Researcher: A phenylalanine in a loop stands out at this site on a bacterial TfoX/Sxy family protein. We start from a 66-residue helical minibinder.

Target: MDTAERYATVVKALRRSRGVTTDAKGGFGTGALKTNDRIFAMLASGDRFVVKLPRSRVDALVDAGEGERYDPRHDGRLMKEWLVVGSRDGARWLALAKEALQFVRG

Starting binder: SKEAEKLLKKIEKLIAKIEKHFKLSDDIYIFIFEMYDEVLASRKSPAYLSKAKELYKFLQKVAASQ

How do they meet?

Modeller: Every structure and outcome here is computed, not measured. The binder's second helix lies across target Met42, Tyr70, Met79 and Trp82, with polar contacts on either side. Its second and third helices both touch that loop residue, target Phe28.

Researcher: The first round makes I30T and E54M. Binder Ile30 sits against target Met42, Tyr70, Met79 and Trp82, and Glu54 against target Phe28.

Modeller: Predicted affinity is far lower, and no reliable pose emerges. A small, polar threonine probably fills that hydrophobic patch poorly, though the substitutions aren't separated.

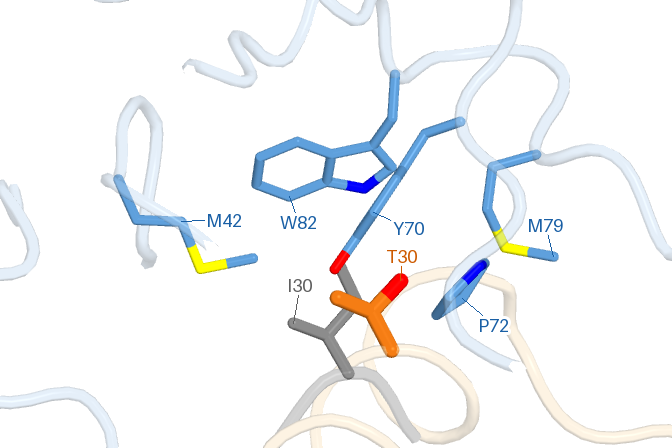
I30T near target Met42, Tyr70, Met79 and Trp82, with the old side chain gray, the new one orange and target residues blue. Only one of the repeated predictions is pictured each time, with dashes for its possible hydrogen bonds; the description keeps to bonds found in a majority of the models.

Researcher: What about D26W with E54L? Binder Asp26 forms a salt bridge with target Lys52 and touches Met79, while Glu54 rests on target Phe28.

Modeller: The modelled interface deteriorates sharply, leaving the binder's position uncertain. Tryptophan cannot keep the salt bridge and may be too bulky there.

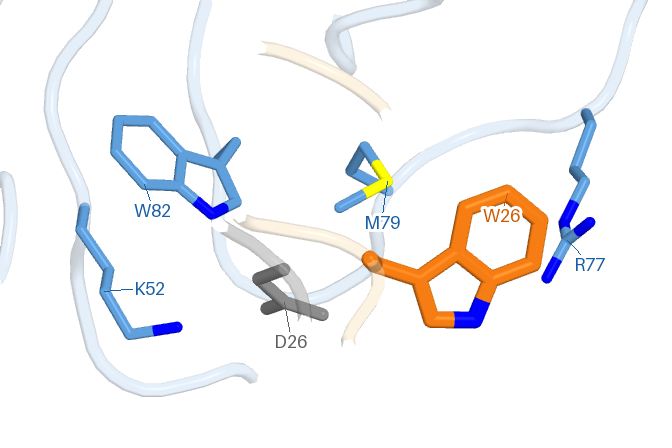
D26W laid onto the earlier pose, near target Lys52, Met79 and Trp82.

Researcher: Next are E19D and D27N. Binder Glu19 pairs with target Arg73, and Asp27 hydrogen-bonds to the backbone of target Ile39.

Modeller: This scores about level, so the working design stays. Asp19 pairs with target Arg73 and Arg77, while Asn27 bonds to the backbone of target Asp37 and Ile39. Both seem to preserve the original roles.

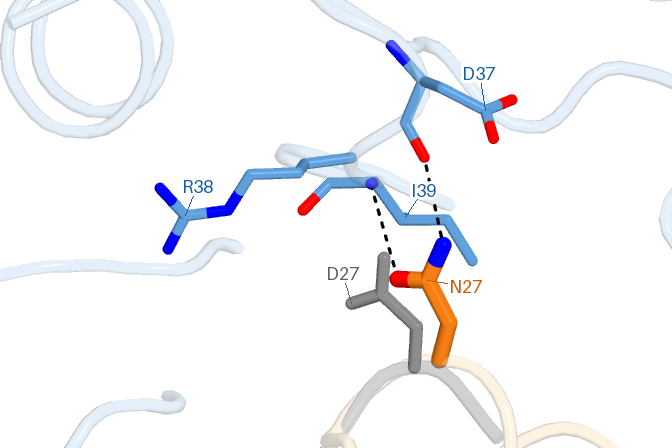
D27N beside target Asp37, Arg38 and Ile39.

Researcher: And I30F with K51T? Binder Ile30 occupies the hydrophobic patch, and Lys51 leans on target Phe28.

Modeller: It scores far below the working design, with no dependable pose. Both smaller and larger replacements for Ile30 now accompany a collapse, suggesting a close fit, although neither comes alone.

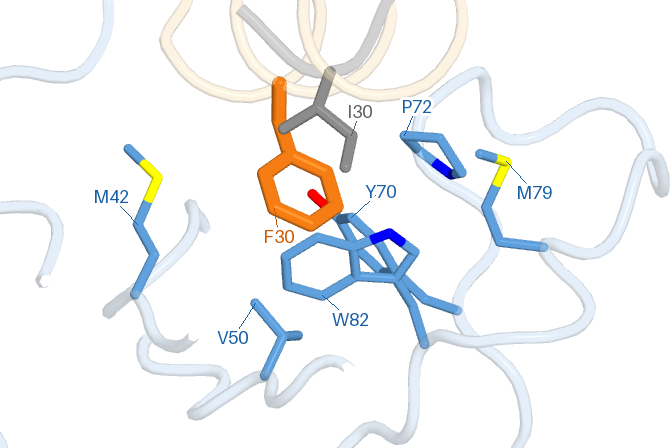
I30F among target Met42, Tyr70, Met79 and Trp82.

Researcher: Now Y29E and E34Q. Binder Tyr29 covers target Pro72, Arg73 and Met79. Glu34 touches target Met42 and Ala44, hydrogen-bonds to Ser45 and Tyr70, and pairs with Arg48.

Modeller: Predicted affinity is lower. Glu29 forms a salt bridge with target Arg73, but the ring's packing is gone, and Gln34 keeps only the contact with target Met42. One new charge pair apparently cannot repay those losses.

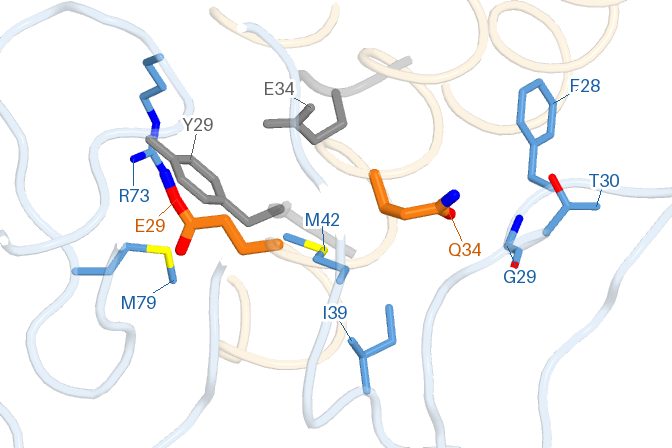
E34Q and Y29E, with target Met42, Arg73 and Met79.

Researcher: What do F31M and F33H do? Binder Phe31 grazes target Asp23, Phe28 and Ile39, and Phe33 lies against target Pro72 and Arg73.

Modeller: The modelled interface deteriorates greatly, and no pose is trustworthy. Phe31's faint contacts don't explain that, and either substitution could be responsible.

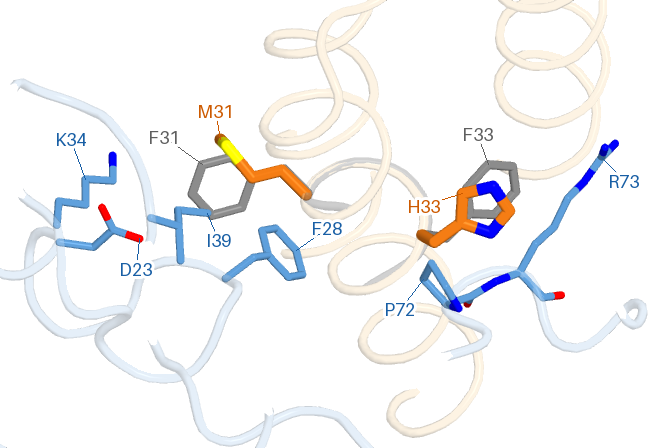
F31M and F33H laid onto the earlier pose, near target Phe28, Ile39, Pro72 and Arg73.

Researcher: This round has D26N and E38F. Binder Asp26 pairs with target Lys52 but also lies near the like-charged Glu81; Glu38 touches target Phe28.

Modeller: Predicted affinity is about unchanged, and neither is kept. The binder adopts a different pose, with Asn26 against target Met42 and bonded to the Leu43 backbone, and Phe38 without a lasting contact. The tie therefore says little about the original arrangement.

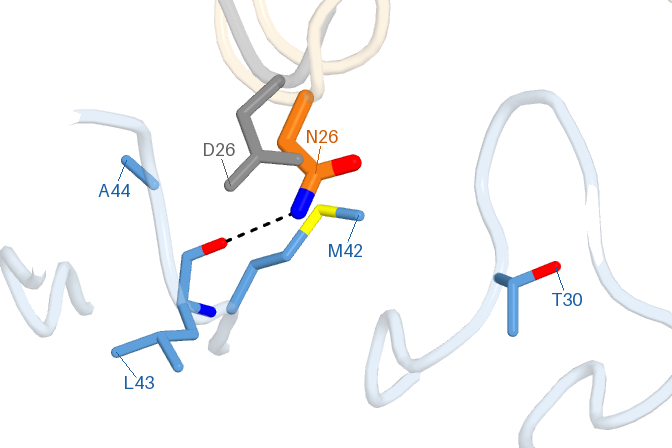
D26N near target Met42 and Leu43, with the old binder laid onto the new pose.

Researcher: Take E34N with D37K. Binder Glu34 ties together target Ser45, Arg48 and Tyr70, and binder Asp37 hydrogen-bonds to target Ser45 and His74.

Modeller: The pair scores far below the working design and yields no convincing pose. Removing two acids and adding a positive charge near target Arg48 plausibly disrupts this polar network.

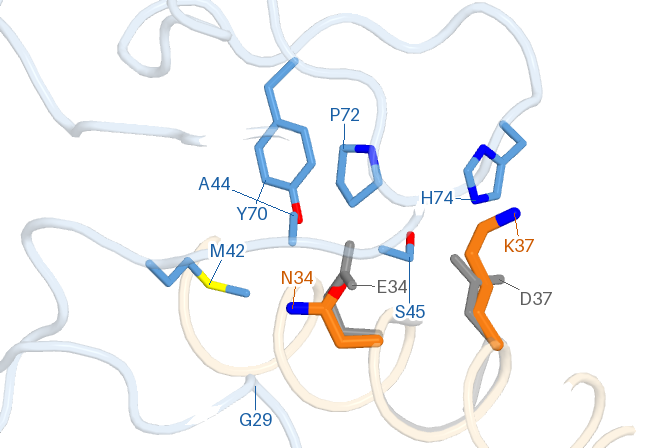
E34N and D37K laid onto the earlier pose, near target Ser45, Tyr70 and His74.

Researcher: How about E19L and E38P? Those binder glutamates meet target Arg73 and Phe28, respectively.

Modeller: Predicted affinity is much lower, with the placement unresolved. Leucine cannot form the salt bridge, and proline may distort the main binding helix.

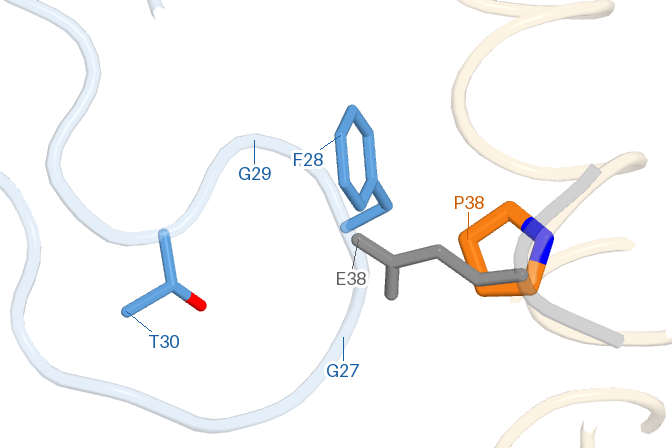
E38P beside target Gly27, Phe28, Gly29 and Thr30.

Researcher: Then D26N with D37N, replacing the binder's partners for target Lys52 and for target Ser45 and His74?

Modeller: The modelled interface deteriorates. The pose shifts again: Asn26 meets target Gly29, Thr30 and Met42, and Asn37 has no stable partner. Both D26N variants move, so Asp26 may help set the binder's position.

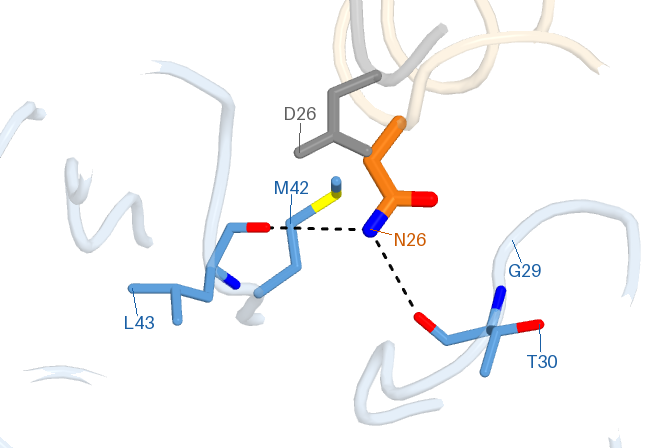
D26N near target Gly29, Thr30 and Met42, with the old binder laid onto the new pose.

Researcher: Next, M35K and E54M. Binder Met35 and Glu54 both rest on target Phe28.

Modeller: Predicted affinity is higher, and this becomes the working design. Lys35 only brushes target Thr30, and Met54 target Gly26. However, binder Asp27 and Ile28 now reach target Phe28, Glu38 and Val39 leave it, and binder Asp26 gains target Trp82. The benefit may come from this repacking. E54M's presence here also points to I30T as the first round's problem.

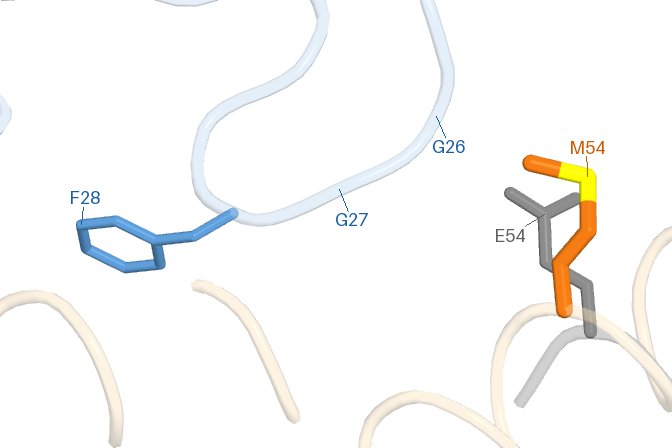
E54M beside target Gly26, Gly27 and Phe28.

Researcher: On that background, what of E19S and D37K? Binder Glu19 pairs with target Arg73, and binder Asp37 bonds to target Ser45 and His74.

Modeller: They score far below the working design. Ser19 loses the salt bridge. Lys37 keeps hydrogen bonds to target Ser45 and His74 and adds one to the Pro72 backbone, but sits near Arg48. Lost attraction and added repulsion probably outweigh those bonds.

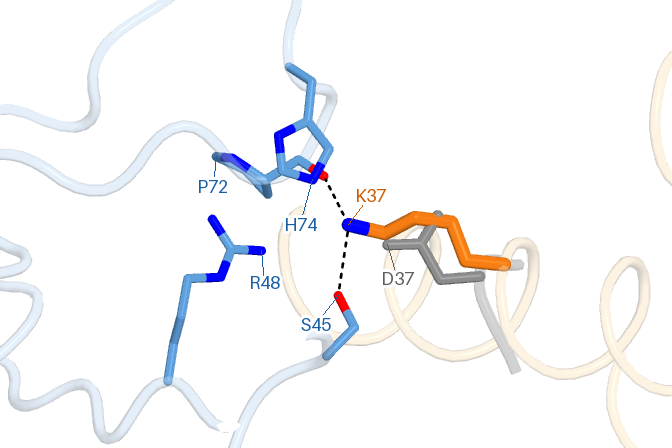
D37K among target Ser45, Arg48, Pro72 and His74.

Researcher: Now K23V and L55Y. Neither binder Lys23, in a loop, nor Leu55, in the third helix, consistently touches the target.

Modeller: The modelled interface improves, and both enter the working design. Tyr55 reaches target Phe28, as does binder Lys35, while binder Asp27 and Ile28 let go of it. Val23 still has no regular contact. Ring-to-ring packing is the likelier explanation, though it isn't isolated.

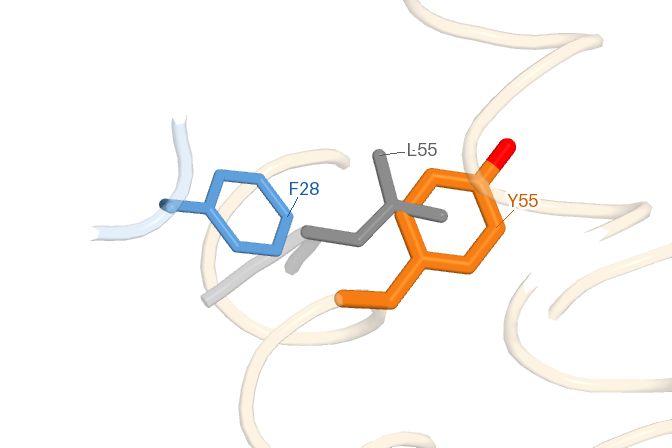
L55Y beside target Phe28.

Researcher: And F33H with E38A? Binder Phe33 lies on target Pro72 and Arg73, while Glu38 now has no steady partner.

Modeller: Predicted affinity is essentially the same, so the working design stands. His33 keeps both contacts, and Ala38 just skims target Phe28. Another flat ring seems acceptable at 33, which casts suspicion on F31M in the earlier pairing, albeit on a different background.

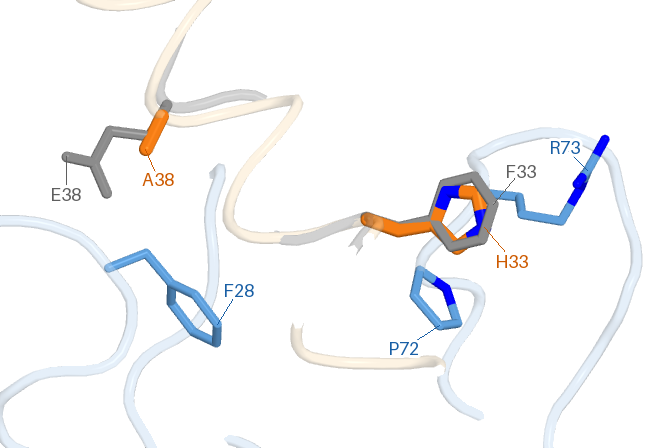
F33H and E38A, with target Phe28, Pro72 and Arg73.

Researcher: What about D37R and A47L? Binder Asp37 bonds to and rests on target Ser45 and His74; Ala47 is clear of the target.

Modeller: That scores below the working design. Arg37 bonds to target His74 and the Arg73 backbone but gives up Ser45, and Leu47 finds no partner. As with lysine, a positive side chain seems ill suited to this basic region.

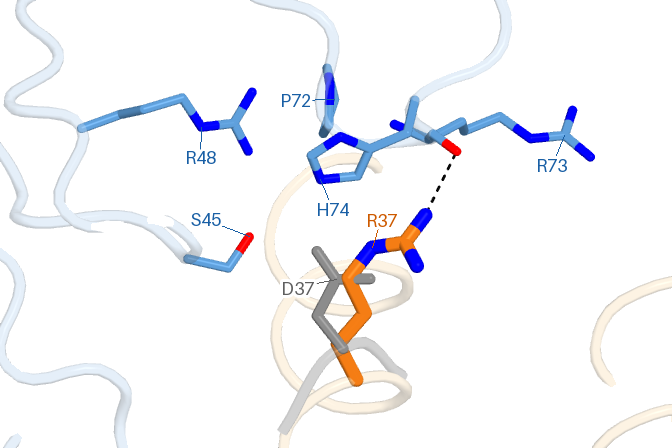
D37R near target Ser45, Arg48, Arg73 and His74.

Researcher: Then Y29D and M54F? Binder Tyr29 covers target Pro72, Arg73 and Met79, and Met54 by now sits against target Phe28.

Modeller: Predicted affinity is lower. Asp29 pairs with target Arg73 but loses the ring's packing, as glutamate did. Phe54 makes no sustained contact, and binder Lys35 slips off target Phe28. Either loss could matter.

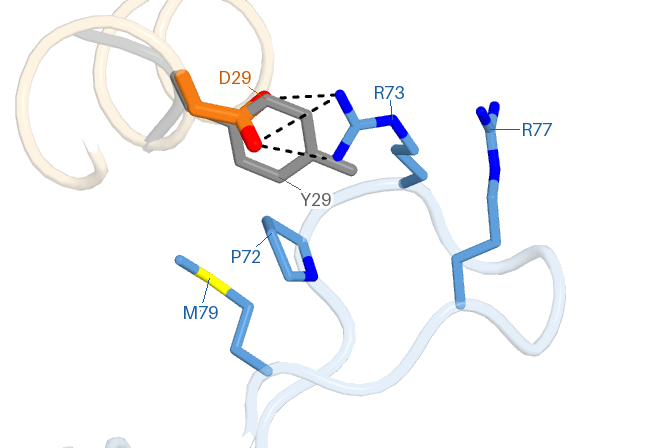
Y29D near target Pro72, Arg73, Arg77 and Met79.

Researcher: Which design comes out best overall?

Modeller: The one carrying K23V, M35K, E54M and L55Y. It scores far above the start, with a confidently modelled interface.

Final binder: SKEAEKLLKKIEKLIAKIEKHFVLSDDIYIFIFEKYDEVLASRKSPAYLSKAKMYYKFLQKVAASQ

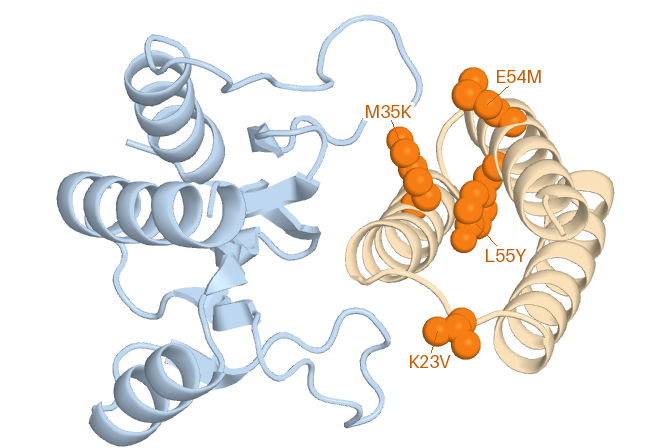
The final complex, with the target pale blue, the binder pale orange and side chains that differ from the start as orange spheres.

Researcher: So what does this target want?

Modeller: The predictions favor isoleucine at binder position 30 in the hydrophobic patch, with rings at 29 and 33 over target Pro72 and Arg73. They favor acids around it: binder 19 for target Arg73 and Arg77, 26 for target Lys52, 34 for target Ser45, Arg48 and Tyr70, and 37 for target Ser45 and His74. Aspartate or asparagine at binder 27 can bond to the target backbone. Target Phe28 is best enclosed, here by binder Phe31, Lys35, Met54, Tyr55 and Phe58.

Since substitutions come in pairs, the cautions are inferences: avoid resizing binder Ile30, trading Tyr29 for an acid, neutralizing those four acids, placing a positive charge at 37, or putting proline in the binding helix.